# Designing a nanobody against an antitoxin

Target, an antitoxin: MTVVYTRTGTPMGGKQSEALAYFRARAAAIKKNYGVEPEVKVRAGGPVGQVIMISRMKDLAEFEATKRRVIADTAEGKIPTAPDGVFASGEDALWLEL

Starting nanobody, numbered sequentially rather than by an antibody scheme: QVQLQESGGGLVQPGGSLRLSCAASGRTSSFEFVSWFRQAPGKEREFVAVAIIASGKTFYADSVQGRFTVSRDDAKNTVYLQMNSLKPEDTAVYYCAILARASPSSFEFYWGQGTQVTVSA

Folding the sequences together gives this model.
């Protein structure tokens, strides 16, 4: 059962380029370290400026293992963290493909 | 602040049945799902089953589909895994895990300590 994890960021005014750069850098680091290839998209309809990172994993075990590794690797400085002052809000969600 | 306690593991013959229990205590209102994982010696932890709290829907790994059933007793804050037609390949430590929302932007997994299931003649 495929698991889709999404992380959506709403940039602060004037910070859209920095928000996108961060999501692209984070996606690249995740691909490099785990082989998961997140997609980065910008919202074209609705509220302007939101950026989303979309990750697909084969099951909940891969999701849990990847999350555990990301936490550890972020603490070691291997995975980028969000810069201060770039985002007004953030949200994640987990989806199960049928 | 969530504590999970598994029980019901043991030794069983091939073709036998066991029922595992996972009792949750502490904060329960932000649970997204409750799941079962297992880990055999020398192998990675693998997904077994999940129950979605909001919808009550259940999903299973292909290797256990049709043999294992997840159920819930909400009054007792307990999730069960009924394991039927057990095979030697089902031998593992079984873990209960929950995914809970910690904030609008983060989820956290909470784990039990595991219960051993051994299927042998």
């Amino acid at each position: 059962m495929t698991v889709v994890y999404t992380r959506t960021g709403t940039p602060m005014g004037g910070k859209q380029s920095e928000a996108l750069a961060y999501f692209r850098a984070r996606a690249a680091a995740i691909k490099k370290n785990y082989g998961v290839e997140p997609e980065v998209k910008v919202r074209a309809g609705g509220p302007v400026g939101q950026v989303i990172m979309i990750s697909r994993m084969k099951d909940l075990a891969e999701f849990e293992a990847t999350k555990r590794r990301v936490i550890a690797d972020t603490a070691e400085g291997k995975i980028p963290t969000a810069p201060d002052g770039v985002f007004a809000s953030g949200e994640d969600a987990l989806w199960l493909e049928l | 602040q969530v504590q999970l306690q598994e029980s019901g593991g043991g030794l069983v013959q091939p073709g036998g049945s066991l029922r595992l229990s996972c009792a949750a205590s502490g904060r329960t209102s932000s649970f997204e799902f409750v799941s079962w994982f297992r880990q055999a010696p020398g192998k990675e932890r693998e997904f077994v089953a999940v129950a979605i709290i909001a919808s009550g829907k259940t999903f299973y790994a292909d290797s256990v589909q049709g043999r294992f059933t997840v159920s819930r007793d909400d009054a007792k804050n307990t999730v069960y895994l009924q394991m039927n037609s057990l095979k030697p390949e089902d031998t593992a430590v079984y873990y209960c895990a929950i995914l809970a929302r910690a904030s609008p932007s983060s989820f956290e997994f909470y784990w039990g300590q595991g219960t051993q299931v051994t299927v042998s003649a």

Every structure and outcome described here is a computational prediction, and none was measured in an assay.

## CDR3 and the aromatic side chains

The first variant put histidine in place of both Arg101 and Ser105 in the binder's CDR3, and it was expected to be a weaker binder than the starting design, which remained the baseline. Arg101 had formed a salt bridge with the target's Asp92 and a hydrogen bond to its backbone, whereas His101 only grazed that residue. His105 gained packing and a hydrogen bond at the target's Gly90. That gain may not have offset the loss at Asp92, although the swaps were not tested separately.

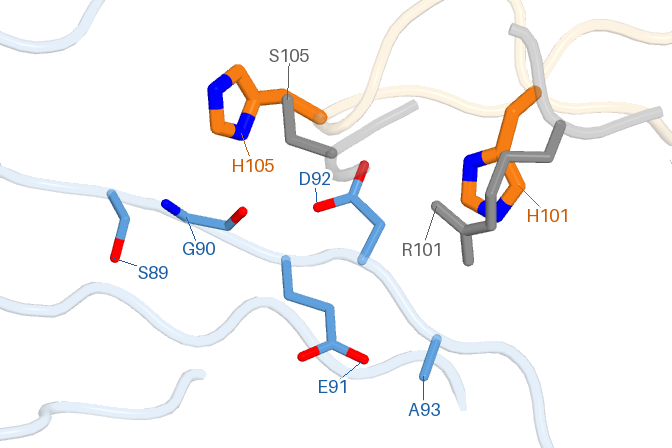
His101 and His105 in place of Arg101 and Ser105 near the target's Ser89 to Ala93, with old side chains gray, new ones orange and target residues blue. Dashes in these pictures mark polar contacts in a single prediction; the discussion ignores those that don't recur across predictions.

Tyrosine in place of Phe33, in CDR1, was predicted to impair binding. Both rings lay against the target's Leu60 and Leu94, but the binder's Phe107 lost its backbone hydrogen bond to the target's Lys67. The added hydroxyl may have been awkward to accommodate among nonpolar side chains.

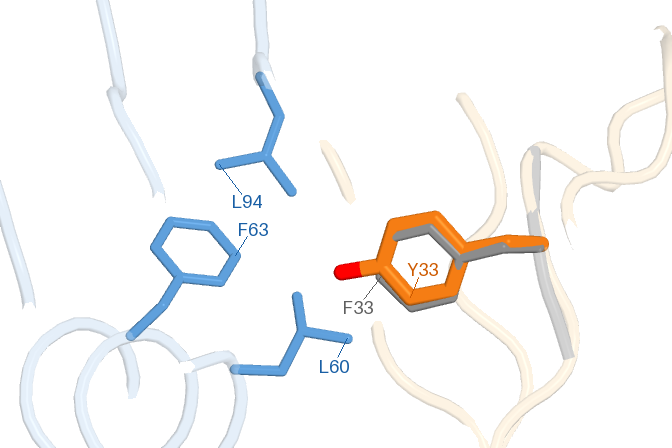
Tyrosine in place of Phe33, with the target's Leu60, Phe63 and Leu94.

A variant with serine in place of Phe59, in CDR2, and aspartate in place of Phe107, in CDR3, was far less likely to bind, by the model. No reliable bound arrangement emerged. Phe59 had covered the target's Met1, Leu96 and Leu98, while Phe107 had rested on Tyr5, Asp92, Ala93 and Leu94. The swaps removed much nonpolar surface and would have brought a negative charge near Asp92, so either could have been responsible.

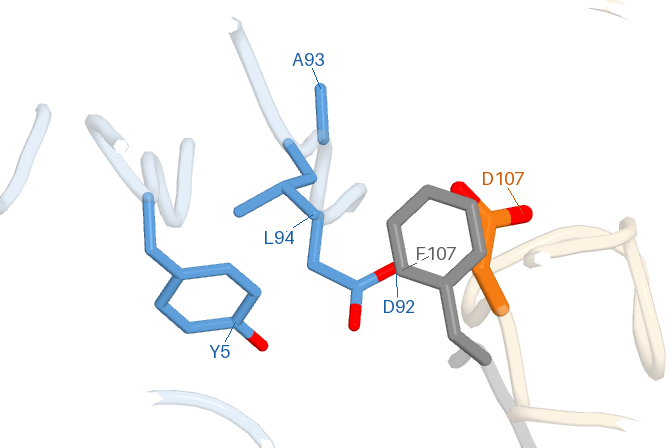
Aspartate in place of Phe107, with the target's Tyr5, Asp92, Ala93 and Leu94.

Threonine in place of Ser105 was predicted to improve binding, and this variant became the baseline. Serine had merely brushed the target's strands. Threonine nestled against Gly90 and Glu91, and its backbone formed a hydrogen bond with the target's Arg7. Its extra methyl group probably helped to seat the loop, even though the binder's Arg101 lost its salt bridge with Asp92.

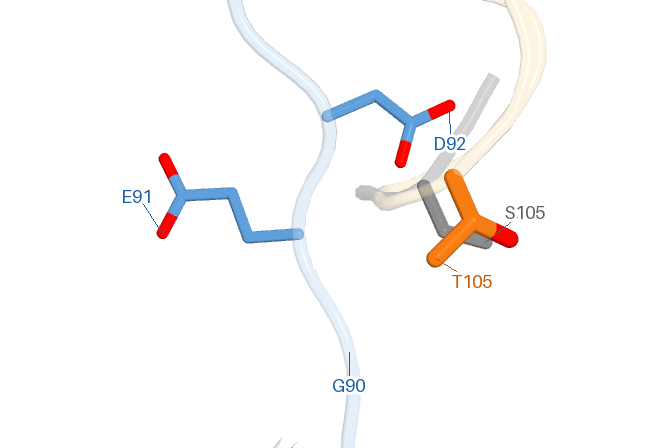
Threonine in place of Ser105, with the target's Gly90, Glu91 and Asp92.

Arginine in place of Pro104, together with tryptophan in place of Phe107, was disfavored by the calculation. Arg104 kept the backbone hydrogen bond that proline had made with the target's Asp92 and added a salt bridge to Glu91. Trp107 held on to the target's Asp92, Ala93 and Lys67 but lost Tyr5. The larger ring may have fitted poorly enough to outweigh the new charge pair.

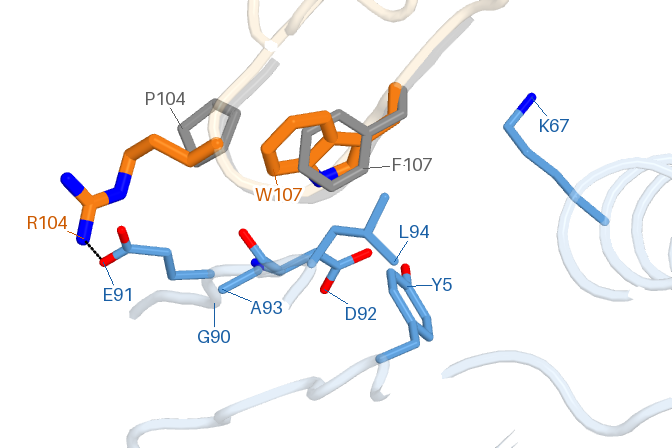
Arg104 and Trp107 in place of Pro104 and Phe107, with the target's Tyr5, Lys67 and Gly90 to Leu94.

## The nonpolar patch at the target's Leu60, Phe63 and Leu94

With arginine in place of Phe33, the design was expected to be a much weaker binder. The model could not place it on the target with any confidence. Phenylalanine had lain against the target's Leu60 and Leu94, and a charged group there would presumably have had to shed water without finding a partner.

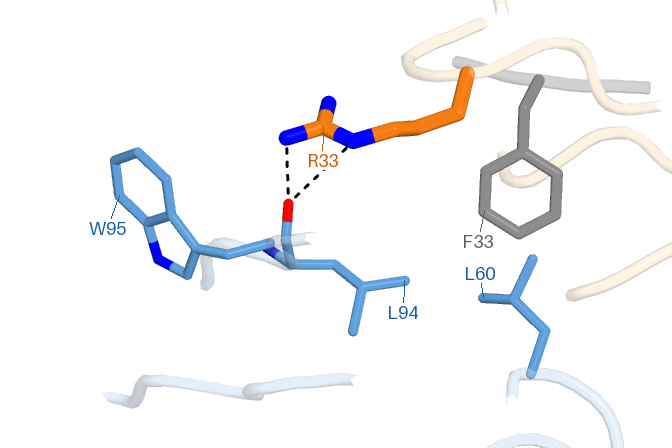
Arginine in place of Phe33, with the target's Leu60, Leu94 and Trp95.

Aspartate in place of Leu99, in CDR3, was predicted to be strongly deleterious. Leucine had leaned on the target's Phe63, and without it no dependable complex was obtained. A short, charged side chain was probably a poor substitute beside that aromatic ring.

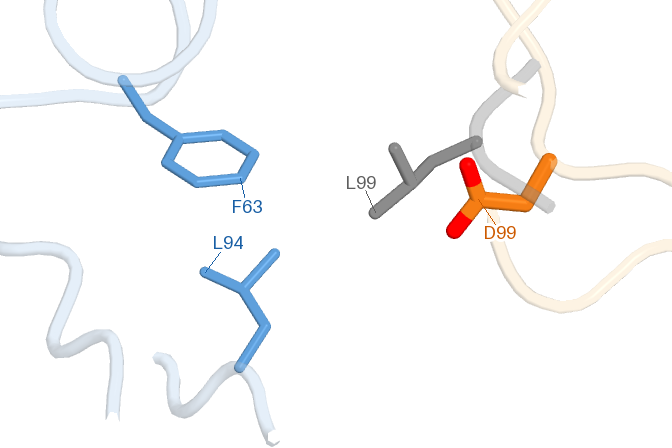
Aspartate in place of Leu99, with the variant laid onto the earlier design's pose beside the target's Phe63 and Leu94.

The next variant carried methionine in place of both Leu99 and Phe109, and the calculation strongly disfavored it. Met99 touched the target's Leu94 instead of Phe63. Phe109, also in CDR3, had spanned Phe63, Glu64 and Lys67 on the target's helix, but Met109 reached only Glu64. Neither position now covered Phe63, which suggested that shape mattered here as well as hydrophobicity.

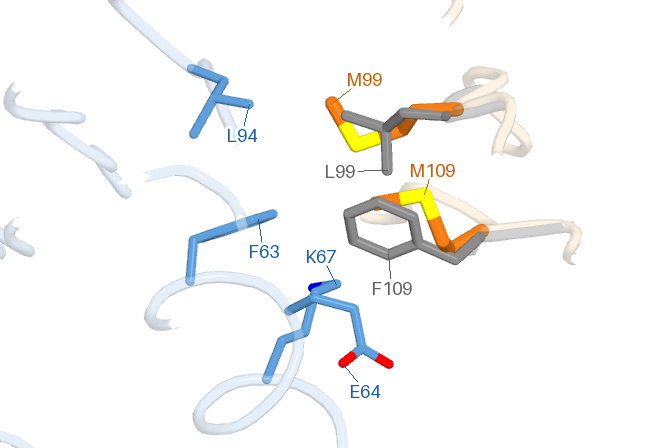
Methionines in place of Leu99 and Phe109, with the target's Phe63, Glu64, Lys67 and Leu94.

Alanine in place of Thr105, combined with isoleucine in place of Phe109, was predicted to impair binding severely. The bound position was too uncertain for new contacts to be assigned. Thr105 had engaged the target's Arg7, Gly90 and Glu91, and Phe109 had lain along its helix. Shrinking both side chains may have loosened CDR3 on both surfaces, but the share of each swap was unknown.

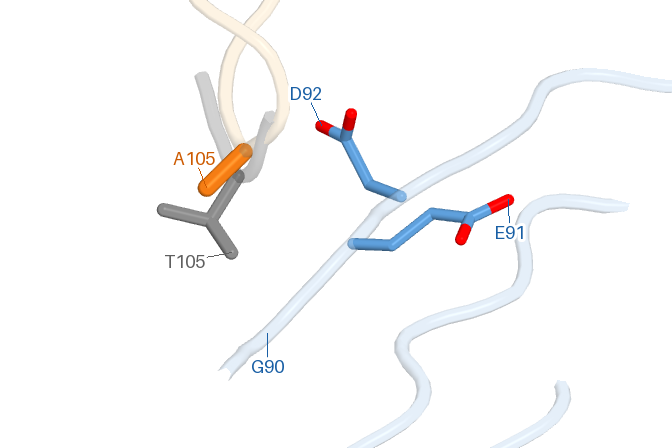
Alanine in place of Thr105, with the target's Gly90, Glu91 and Asp92.

## The strand from the target's Gly90 to Asp92

Lysine in place of Arg101 and phenylalanine in place of Pro104 gave a variant that was much less likely to bind, by the model. Lys101 preserved the hydrogen bond to the backbone of the target's Asp92. Phe104 settled against the target's Gly90 but lacked proline's backbone bond to Asp92, and the binder's Thr105 came away from Glu91. These changes pointed to a loop displaced along the strand, though neither swap was isolated.

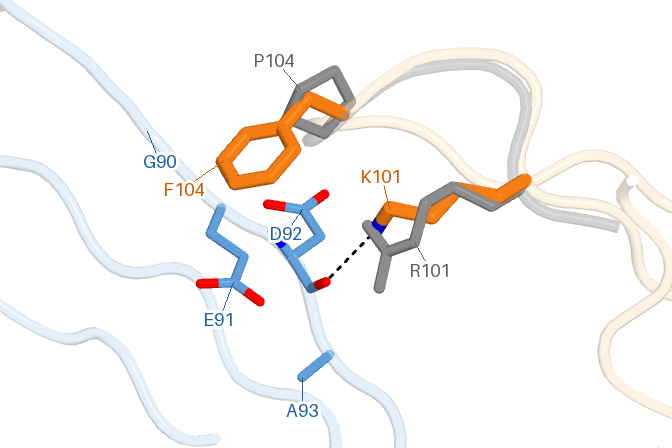
Lys101 and Phe104 in place of Arg101 and Pro104, with the target's Gly90 to Ala93.

Lysine in place of Thr105 was predicted to be deleterious. It stayed in contact with the target's Gly90 but gave up threonine's packing on Glu91 and the backbone hydrogen bond to Arg7. Despite the acidic residues nearby, it formed no salt bridge. A compact, branched side chain apparently suited this spot better than a long, charged one.

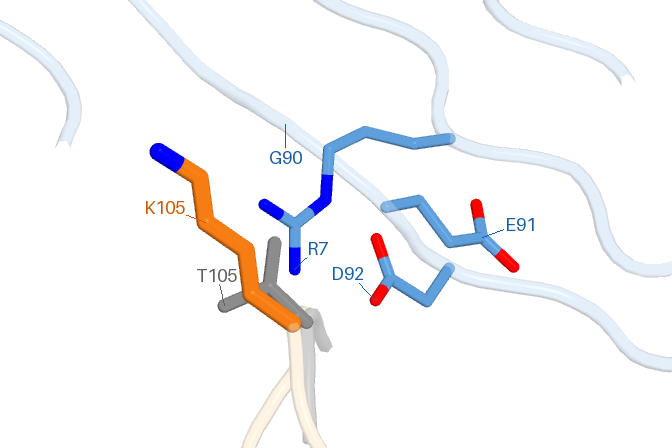
Lysine in place of Thr105, with the target's Arg7, Gly90, Glu91 and Asp92.

## Across the helix and the neighboring strand

With leucine in place of Phe33, the design was expected to be a stronger binder, and it became the baseline, retaining Thr105. Leu33 kept the contact with the target's Leu60 and relinquished Leu94, while the binder's Phe109 now reached Leu60 too. The smaller side chain may have let its neighbors settle more closely around the helix. Like the tyrosine and arginine results, this was consistent with a preference for a modestly sized, nonpolar residue.

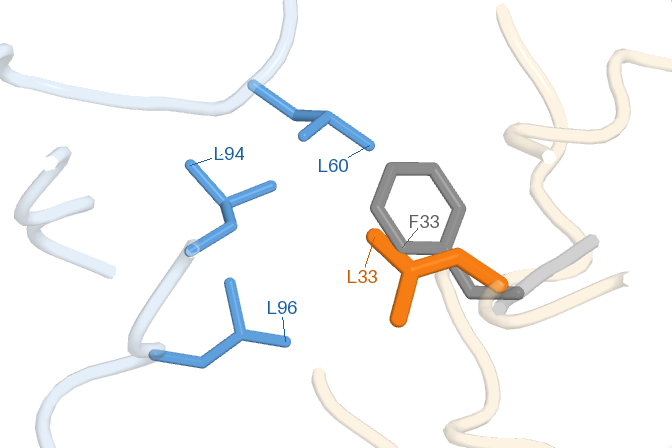
Leucine in place of Phe33, with the target's Leu60, Leu94 and Leu96.

Tryptophan in place of Phe109 was predicted to be neutral and was not carried forward. It covered the same target residues, Leu60, Phe63 and Glu64. Elsewhere, the binder's Phe47, Thr105 and Phe107 lost contacts with the target's Asp59, Asp92 and Lys67, respectively. The helix seemed to accept a larger aromatic ring, with no net benefit.

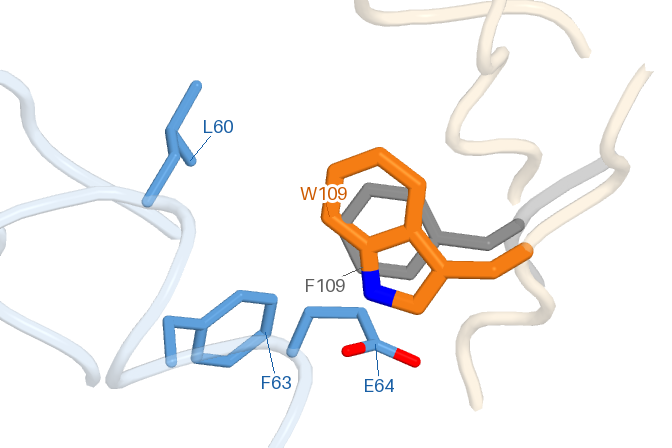
Tryptophan in place of Phe109, with the target's Leu60, Phe63 and Glu64.

A variant with valine in place of Leu99 and histidine in place of Arg101 was disfavored by the calculation. Valine made no lasting contact where leucine had reached the target's Phe63. His101 kept the hydrogen bond to the backbone of the target's Asp92 and added another to that residue, although the binder's Thr105 no longer rested on it. The shorter reach at position 99 was a plausible cause, but histidine could also have contributed.

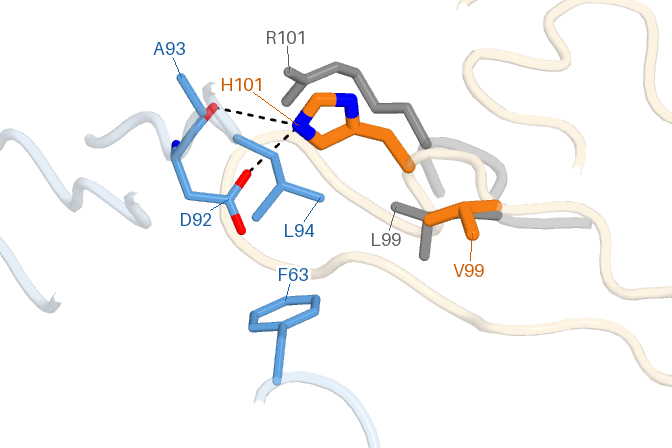
Val99 and His101 in place of Leu99 and Arg101, with the target's Phe63, Asp92, Ala93 and Leu94.

Tryptophan in place of Phe59 left predicted binding about the same, so the baseline kept phenylalanine. The new ring still lay on the target's Met1 and Leu96, and it exchanged the contact with Leu98 for a hydrogen bond to the backbone of Glu97. The gain and the loss may have roughly canceled.

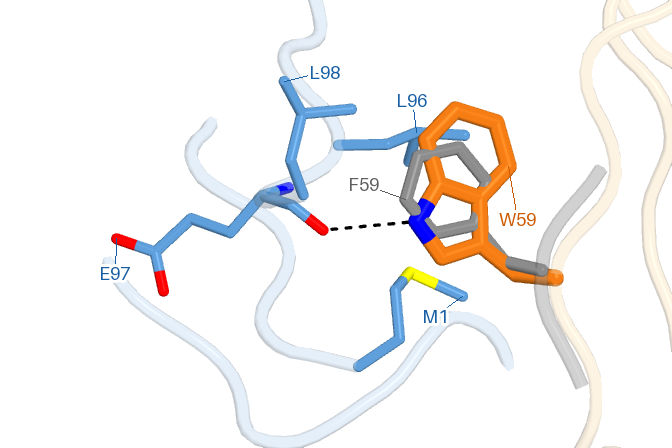
Tryptophan in place of Phe59, with the target's Met1, Leu96, Glu97 and Leu98.

Methionine in place of Leu33, with serine in place of Thr105, was expected to make a weaker binder. Met33 touched the target's Leu94 rather than Leu60, and Ser105 retained Gly90 but not Glu91 or Asp92. The binder's Phe109 also left Leu60, and its Phe47 left the target's Asp59. Arg101 recovered its salt bridge with Asp92, but this apparently did not compensate for the lost packing.

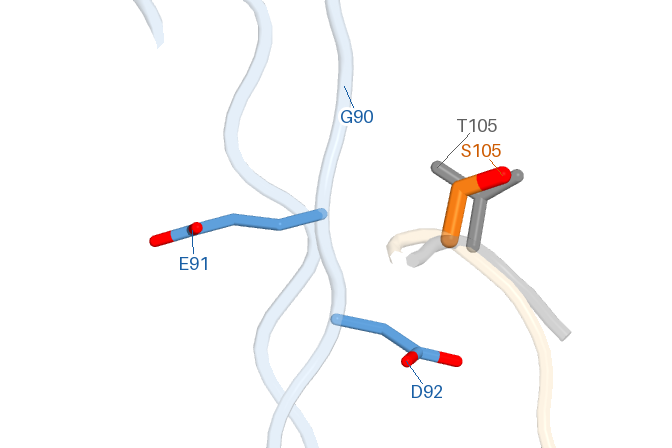
Serine in place of Thr105, with the target's Gly90, Glu91 and Asp92.

## The rim of the interface

Alanine in place of Phe31, in CDR1, together with arginine in place of Pro104, was predicted to be beneficial, and both swaps joined the baseline. Neither residue at position 31 had a lasting contact with the target. Arg104 preserved the backbone bond to the target's Asp92 and added a salt bridge with Glu91 and a hydrogen bond to the backbone of Gly90. These made arginine the likelier source of the gain, though an indirect effect of alanine could not be excluded. Arg104 had earlier appeared in a disfavored variant, but with Trp107 and on a different baseline.

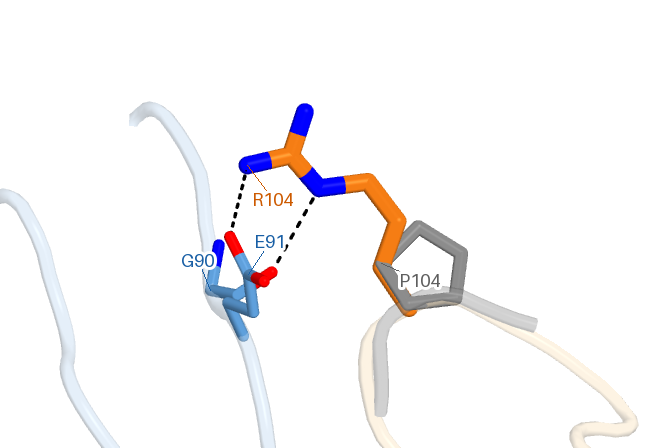
Arginine in place of Pro104, with the target's Gly90 and Glu91.

In CDR2, valine in place of Ile52 and alanine in place of Lys57 were together predicted to be neutral, and neither was retained. Valine only skimmed the target's Leu96, against which isoleucine had packed, and alanine lost lysine's faint contact with Leu98. Those contacts seemed to contribute little.

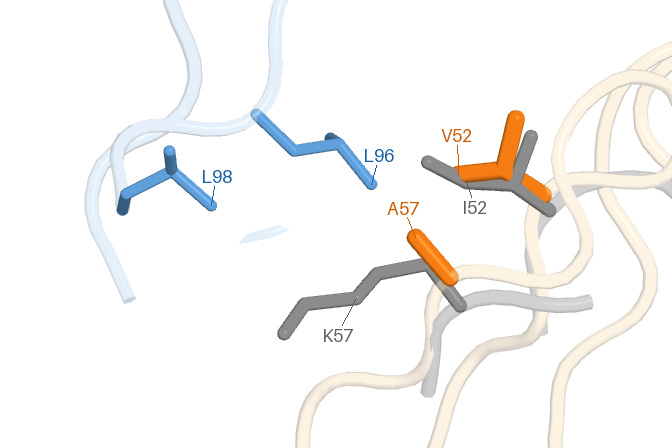
Val52 and Ala57 in place of Ile52 and Lys57, with the target's Leu96 and Leu98.

Glutamate in place of Ser29, in CDR1, was neither favored nor disfavored by the calculation, and the baseline stood. Neither side chain made a persistent contact with the target, which probably explained why the added charge mattered so little.

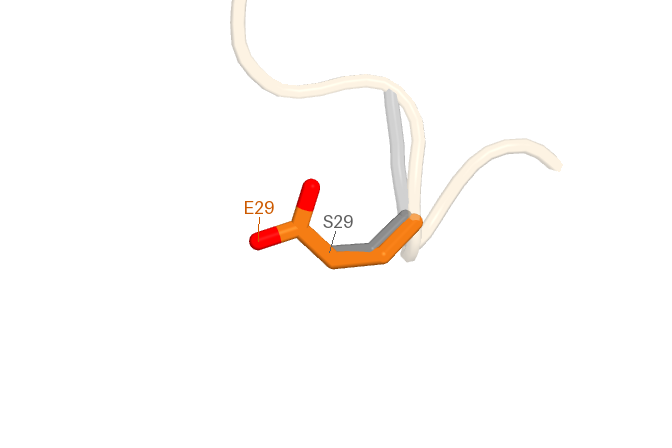
Glutamate in place of Ser29, with no target residue close enough to be drawn.

## What the target wants from a binder

The best design combined alanine in place of Phe31, leucine in place of Phe33, arginine in place of Pro104 and threonine in place of Ser105. It was expected to be a much stronger binder than the starting nanobody, and its interface was modeled with confidence.

Its sequence was: QVQLQESGGGLVQPGGSLRLSCAASGRTSSAELVSWFRQAPGKEREFVAVAIIASGKTFYADSVQGRFTVSRDDAKNTVYLQMNSLKPEDTAVYYCAILARASRTSFEFYWGQGTQVTVSA

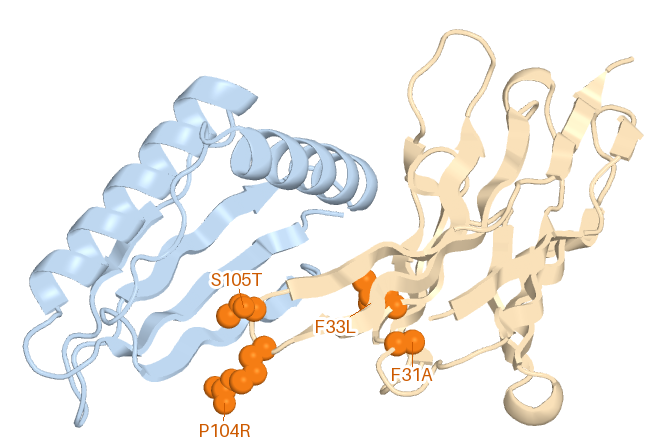
The whole final complex, with the target pale blue, the binder pale orange and side chains that differ from the start shown as orange spheres.

The predictions favored a close-fitting, nonpolar cover for the target's helix. The binder's Leu33 and Phe109 met Leu60, as did Phe37, Phe47 and Val50, which were never varied. Leu99 and Phe109 covered the target's Phe63. Leucine was the best residue tried at binder positions 33 and 99, while position 109 accepted phenylalanine or tryptophan. Either ring also served at position 59, over the target's Met1 and Leu96.

Along the target's strand from Gly90 to Ala93, the predictions favored backbone hydrogen bonds supported by well-matched side chains. The binder's Arg101 and Arg104 both bonded to the backbone of Asp92, and Arg104 also paired with Glu91. Position 105 did best with compact threonine, and position 107 with phenylalanine lying against the target's Tyr5, Asp92 and Ala93.

The calculations argued against charge at binder positions 33 and 99, tyrosine at 33 and lysine at 105. Variants that removed the aromatic rings at 59, 107 or 109 were also strongly disfavored, although each carried another swap. The swaps tried at 29, 52 and 57 offered no predicted gain.